Fitting a minibinder to a hydrophobic patch on a polyketide cyclase

Leucine, alanine, proline and methionine give a binder few polar groups to recognize. They make up much of this site on a polyketide cyclase from an unclassified Pseudonocardia, where a helical stretch lies beside a pair of strands and their connecting loop. The problem was to cover that greasy surface while accommodating the arginines and backbone groups around it. All structures and binding changes here were computed, and none was observed experimentally.

The target sequence: MHERGSAMIEARASVEIGVEAAAAWVVVANYRLDPLWRNGVLEMTPSPDGVVRPGTTTVERMRLAGRTMRNDGVVRLVDPGASFEWRTTAGAEAEGSRTVVALGAGRCRVTLVLRVTPRGLSVLAAPALGPMLRRGLRADAVRLARLVEGRERQPGVDISGSSTHS

The starting 65-residue binder: DPLEILENPEVFKNDVDFMRALIEEFGGELADPDDPDGQEFEALIKDPDVTFEQLKDWYKRVYLN

A model of the two together, with the target as the first chain:
């Protein structure tokens, strides 16, 4: 019996946020906001716009390691207010999930999961790529937490998807 | 064989260049400090004379042992 599946590299990161789960959900489940917290995302266009639904598609343009890439995606499963699953339909071969869990007392935890199917040299580099992806995902989770907490302190502040992160 | 394409020197060079850019993007520290196998991989990638055979040998030692 030959194994047919290529090994996926999985990375997972969580962050606790001092806001109600619903406040985190409306940010993390709205792909339009991704450029504000995901490193290297230059543009992210969900269709339909707004909080994800099953079948929401995305067109992502991002920069990584000096290269501009386009990744298209689709949302497969949504548990409203709690989690959704996504996968790419073009570009890098990846899938994952975003989950929000209420912790009580106005706190929540957001968990990001990314699974990537390596290609080329990345197949050999798989043992080293996991920790790198985890560190990147952790950094994104921290930025997400800051974004969500900033919205709670200043409701109505316009959060733009414009390209510059600092 | 997904690794066969790397026998093409131009494909190999392109992938090494990408990996070096990734390392640089993460401040020169792709591997965790307490992961000696990952540290060795990173050093191989940074070596201007790295070969595909060196990377394959590393992979066999780390993952097929």
């Amino acid at each position: 019996m030959h194994e047919r599946g290529s090994a996926m590299i999985e990375a997972r990161a969580s962050v606790e946020i001092g806001v109600e789960a619903a406040a985190a959900w409306v940010v993390v489940a709205n792909y339009r906001l991704d450029p504000l917290w995901r490193n290297g995302v230059l543009e992210m266009t969900p269709s339909p716009d707004g909080v994800v639904r099953p079948g929401t598609t995305t067109v992502e343009r991002m920069r990584l390691a000096g290269r501009t890439m386009r990744n298209d995606g689709v949302v497969r499963l949504v548990d409203p207010g709690a989690s959704f699953e996504w996968r790419t339909t073009a570009g890098a071969e990846a899938e994952g999930s975003r989950t929000v869990v209420a912790l009580g007392a106005g706190r929540c935890r957001v968990t990001l999961v990314l699974r990537v199917t390596p290609r080329g040299l990345s197949v050999l580099a798989a043992p080293a790529l996991g920790p790198m992806l985890r560190r990147g995902l952790r950094a994104d989770a921290v930025r997400l937490a800051r974004l969500v907490e900033g919205r709670e302190r200043q409701p109505g502040v316009d959060i733009s998807g414009s390209s510059t992160h600092s | 064989d997904p690794l066969e394409i790397l026998e093409n020197p131009e494909v190999f060079k392109n992938d090494v260049d990408f990996m070096r850019a990734l390392i640089e993007e993460f401040g020169g520290e792709l591997a965790d400090p307490d992961d000696p196998d990952g540290q060795e991989f990173e050093a191989l990638i940074k070596d201007p004379d790295v070969t595909f055979e060196q990377l394959k040998d590393w992979y066999k030692r780390v993952y097929l042992n």

In the starting model, the binder's second helix ran past the target's Leu64, Ala65, Arg67 and Leu121. The following loop reached the target's Met132 and Arg135, while the other helices met the stretch from Gly120 to Pro127. Each design was built on, and compared with, the current lead, initially this starting sequence.

With E25T+F52L, predicted binding was reduced. The binder's Glu25, in the second helix, had hydrogen-bonded to the backbone of target Ala65, and its Phe52, in the fourth, had rested against target Leu124. Threonine may have been too short to keep that bond, but the complex could not be modelled reliably and neither swap could be blamed individually.

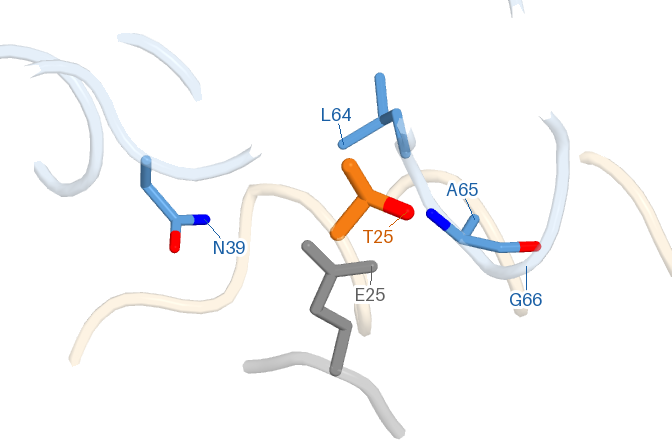
E25T laid onto the earlier pose near target Leu64, Ala65 and Gly66, with the old side chain gray, the new one orange and the target's residues blue. Throughout, dashed lines are the polar contacts of just the one model drawn; the discussion ignores those that don't recur across predictions.

L6I ranked worse than the starting design. In the binder's first helix, Leu6 had touched the target's Gly120 and Leu121. Isoleucine is similarly greasy but branches closer to the backbone, which may have mattered in this setting, although the pose was too uncertain to tell.

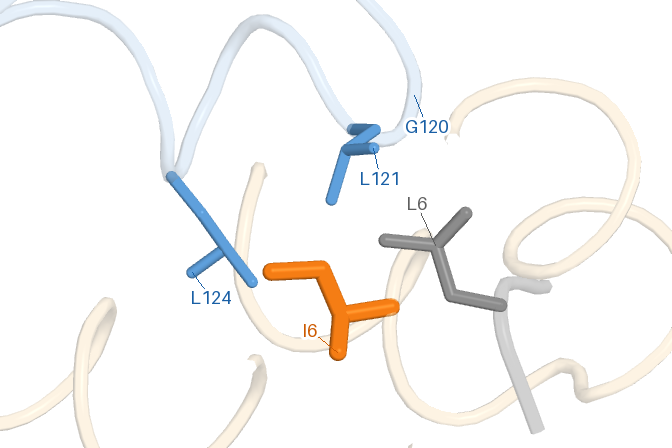
L6I laid onto the earlier pose beside target Gly120, Leu121 and Leu124.

F12L+F18L was predicted to diminish binding. Both swaps lay in the binder's second helix, where Phe12 had only grazed target Leu121, while Phe18 had spread across target Leu64, Ala65, Arg67 and Met69. Losing that broad ring seemed the likelier cost, but the swaps came together and yielded no dependable pose.

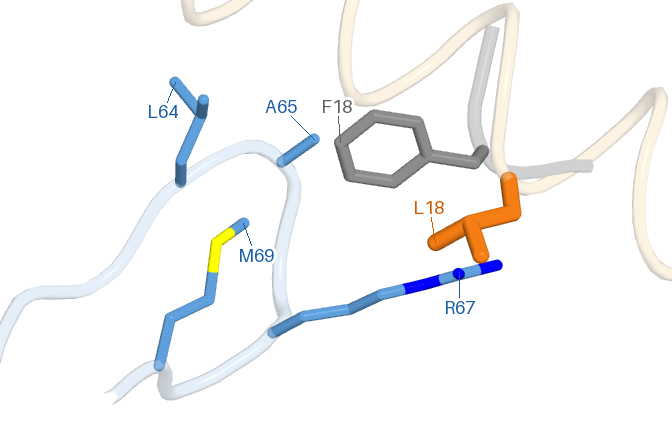
F18L laid onto the earlier pose among target Leu64, Ala65, Arg67 and Met69.

F18Y+E25Y ranked worse. It added a hydroxyl to the binder ring covering the target's strands and put a bulky aromatic in place of the glutamate bonded to target Ala65. Either could have disturbed the fit, and no trustworthy placement emerged to distinguish them.

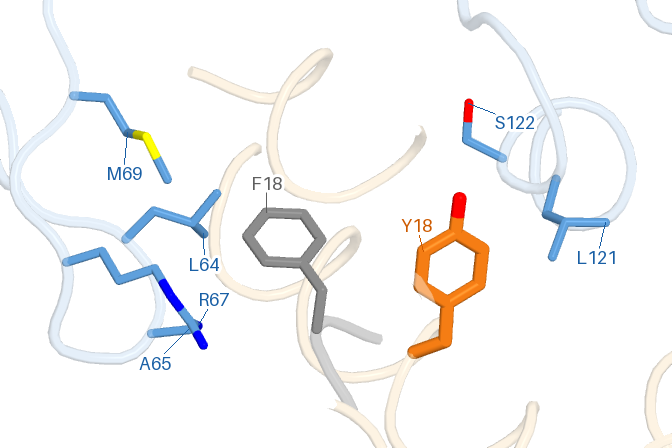
F18Y with target Leu64, Ala65, Arg67 and Met69.

D15F improved predicted binding. Asp15, in the binder's second helix, had touched target Leu121 and hydrogen-bonded to its backbone. Phenylalanine gave up the bond but lay against the target's Leu121, Leu124 and Ala125, so I inferred that a ring suited this nonpolar patch better than a carboxylate, which is costly to strip of water. The surroundings shifted too: binder Pro2 picked up target Val123 and Leu124, while binder Asn14 lost a hydrogen bond to target Arg67. This design became the current lead.

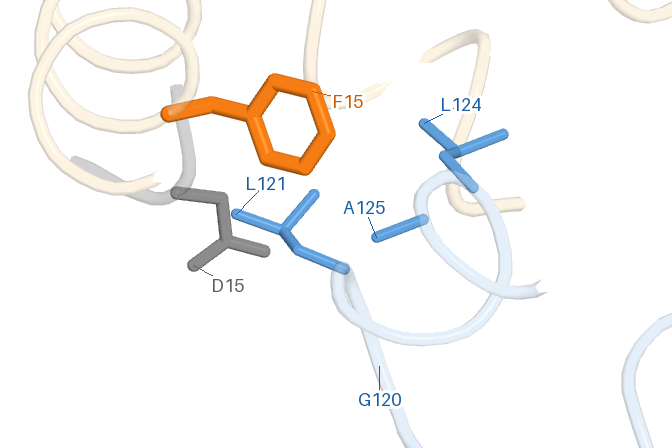
D15F beside target Leu121, Leu124 and Ala125.

Predicted binding was reduced by E25G. The binder's hydrogen bond to target Ala65 disappeared, and glycine made no lasting contact in its place. Binder Pro2 also slipped off target Leu124. This lone swap suggested that the Glu25 side chain was useful, though glycine can also destabilize a helix.

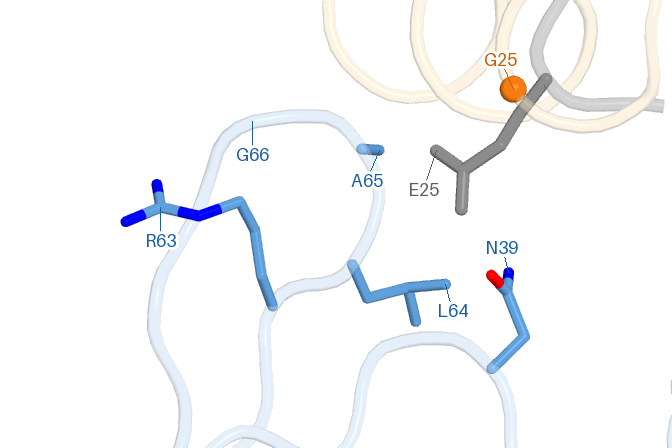
E25G near target Leu64, Ala65 and Gly66.

M19R ranked far worse. In the current lead, Met19 of the binder's second helix sat against target Ala125. Arginine would bring a charge to that nonpolar spot with no obvious partner, a plausible penalty that remained conjecture because the variant had no reliable pose.

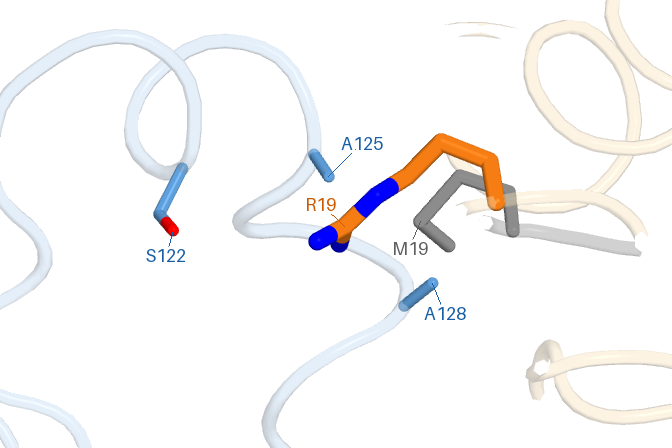
M19R with target Ser122, Ala125 and Ala128.

F41W was predicted to boost binding greatly. Phe41, in the binder's third helix, had contacted the target's Ala125 and Ala128. Tryptophan kept both, extended to target Pro127 and hydrogen-bonded to the backbone of target Leu124. An indole offers a wider face and an NH donor, so it probably suited a patch where small side chains leave the backbone accessible. Binder Pro2 lost touch with target Val123, but the swap was carried forward alongside Phe15.

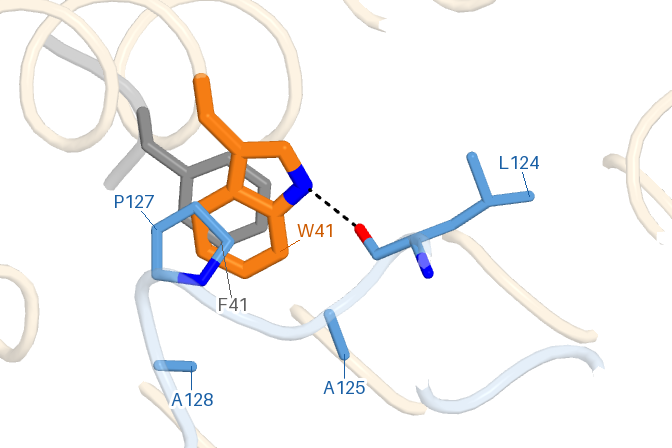
F41W beside target Leu124, Ala125, Pro127 and Ala128.

I5E+L6I ranked better and became the current lead. In the binder's first helix, Ile5 had by then no persistent target contact, and glutamate merely brushed target Leu121. Ile6 met target Leu121 and Leu124, just as Leu6 had in the preceding lead. Binder Pro2 regained target Val123, and binder Phe15 gained contact with target Ala125, suggesting a subtle reseating. L6I alone had ranked worse earlier, so either its partner or the changed background may have made the difference; neither swap could be credited separately.

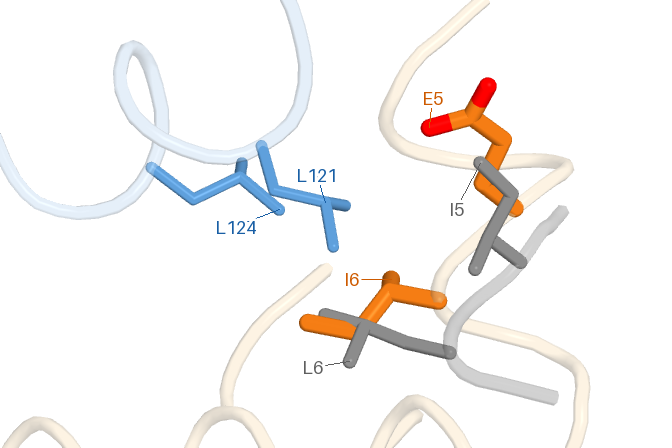
I5E+L6I near target Leu121 and Leu124.

D47S left predicted binding essentially unchanged. Neither aspartate nor serine at this binder loop position engaged the target consistently, so the charge there appeared to matter little. The swap was not kept.

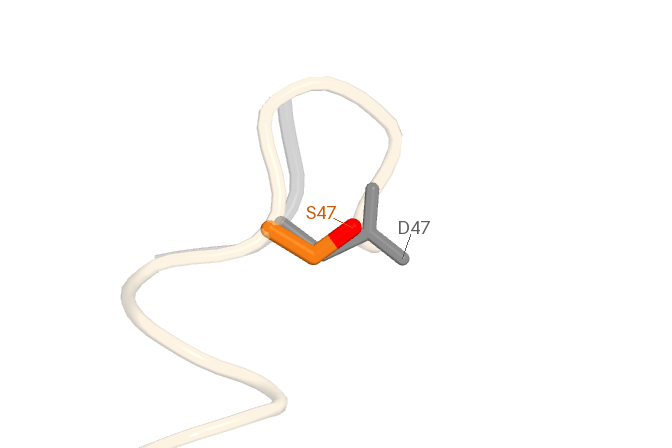
D47S, with no target residue close enough to be drawn.

D37N ranked about the same as the current lead, which stayed in place. Asp37, in the binder's third helix, had formed a salt bridge with target Arg4, whereas asparagine held no stable contact. That ion pair, outside the main patch, was apparently worth little, as is common where water competes for the charges.

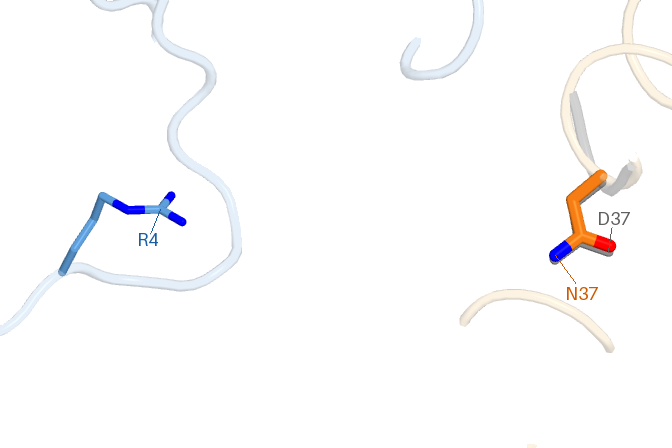
D37N with target Arg4.

L22Y sharply reduced predicted binding. Leu22, in the binder's second helix, sat between the target's Leu64, Ala65 and Met132. Tyrosine touched the same residues, but binder Phe18 lost target Met69 and binder Pro2 lost target Leu121. The rigid ring and its hydroxyl probably fitted this space poorly and displaced other parts of the interface.

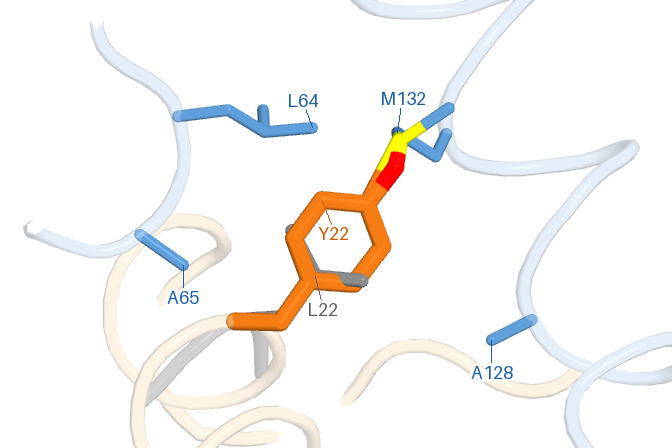
L22Y among target Leu64, Ala65, Ala128 and Met132.

A31F ranked far worse. Ala31, in the loop after the binder's second helix, had only skimmed target Pro127, Pro131 and Arg135. Phenylalanine pressed against target Ala128 and Pro131, and binder Leu3 and Phe52 reached target Leu124. However, binder Leu30 lost target Pro131, and binder Pro2 lost target Leu121 and Leu124. The added bulk seemed to trade an established fit for a poorer one.

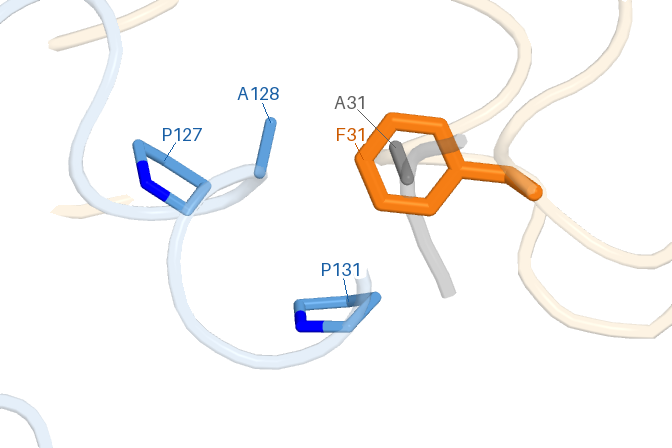
A31F beside target Pro127, Ala128 and Pro131.

L22M+W41L was predicted to diminish binding severely. The binder's Met22 retained target Met132 but let go of Leu64 and Ala65. Its Leu41 kept none of the tryptophan's contacts, including the backbone hydrogen bond. Given the earlier gain from tryptophan, its removal probably contributed, although the damage could not be divided between the swaps.

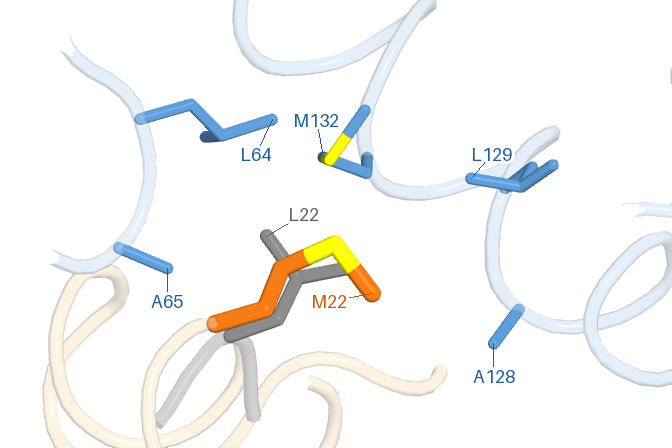
L22M with target Leu64, Ala65 and Met132.

For E25L+F26M, predicted binding was reduced. Binder Leu25 could not make the side-chain hydrogen bond and only lightly touched target Leu64 and Ala65. Binder Met26, like the phenylalanine before it, lay against target Met132 and Arg135, and it added a backbone hydrogen bond to Arg135. Binder Phe18 lost target Met69. The result was consistent with a need for a polar group at position 25, without isolating it.

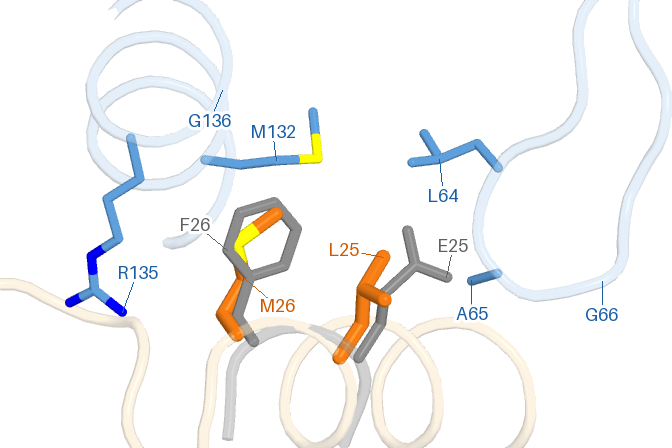
E25L+F26M near target Leu64, Ala65, Met132 and Arg135.

E25Q made no appreciable difference to predicted binding and was not adopted. Glutamine preserved the binder's hydrogen bond to the backbone of target Ala65. Set beside the threonine, tyrosine, glycine and leucine designs, this suggested that the position needed suitable reach and a polar tip, with the charge dispensable.

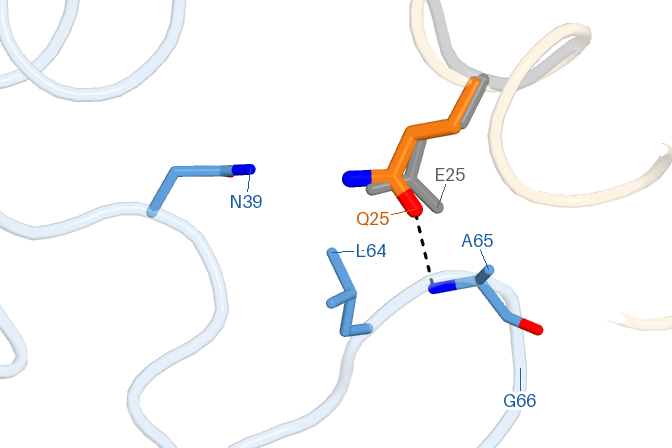
E25Q near target Leu64, Ala65 and Gly66.

F52P ranked better and was kept. Phe52, in the binder's fourth helix, had no regular target contact in the current lead, and proline had none either. The only new contact was between binder Pro2 and target Gly120. Proline's backbone constraint may have acted indirectly, but the contacts did not explain the gain.

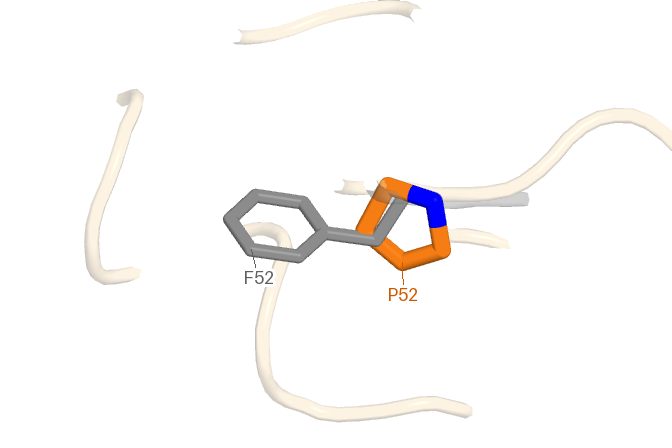
F52P, with no target residue near enough to be shown.

That last design was the best overall. It carried I5E+L6I+D15F+F41W+F52P, ranked far better than the start and had a confidently modelled interface.

Its sequence: DPLEEIENPEVFKNFVDFMRALIEEFGGELADPDDPDGQEWEALIKDPDVTPEQLKDWYKRVYLN

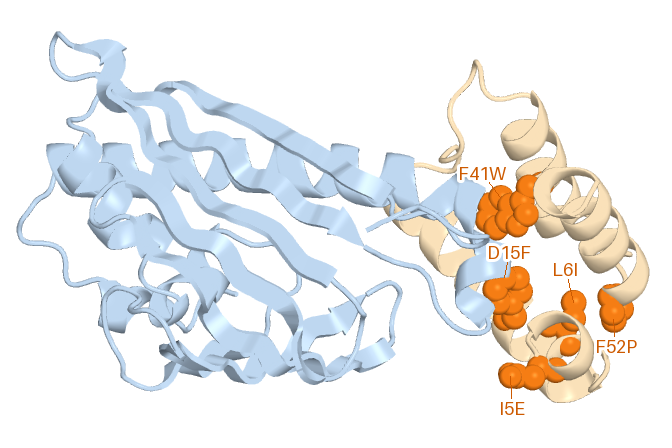
The whole final complex, with the target pale blue, the binder pale orange and side chains that differ from the start as orange spheres.

For this target, the predictions favored closely fitted hydrophobic coverage with a few backbone hydrogen bonds. The clearest preferences were phenylalanine at binder position 15, over target Leu121, Leu124 and Ala125, and tryptophan at 41, covering target Ala125, Pro127 and Ala128 while bonding to the Leu124 backbone. Binder Pro2, Ile6, Met19, Leu55, Trp58 and Tyr59 completed that nonpolar cover. Toward the target's strands, the models favored leucine at binder position 22, glutamate or glutamine at 25 and, on less direct evidence, phenylalanine at 18. Binder Phe26 and Leu30 covered target Met132, while binder Asn14, Glu29 and Asp32 met the target's Arg67, Arg135 and Arg134, respectively.

The predictions argued against arginine at binder position 19, aromatic bulk at 22 or 31, and losing the polar reach of 25 or the indole at 41. They tolerated removing the charges at 37 and 47, and favored proline at 52 for reasons that remained unclear.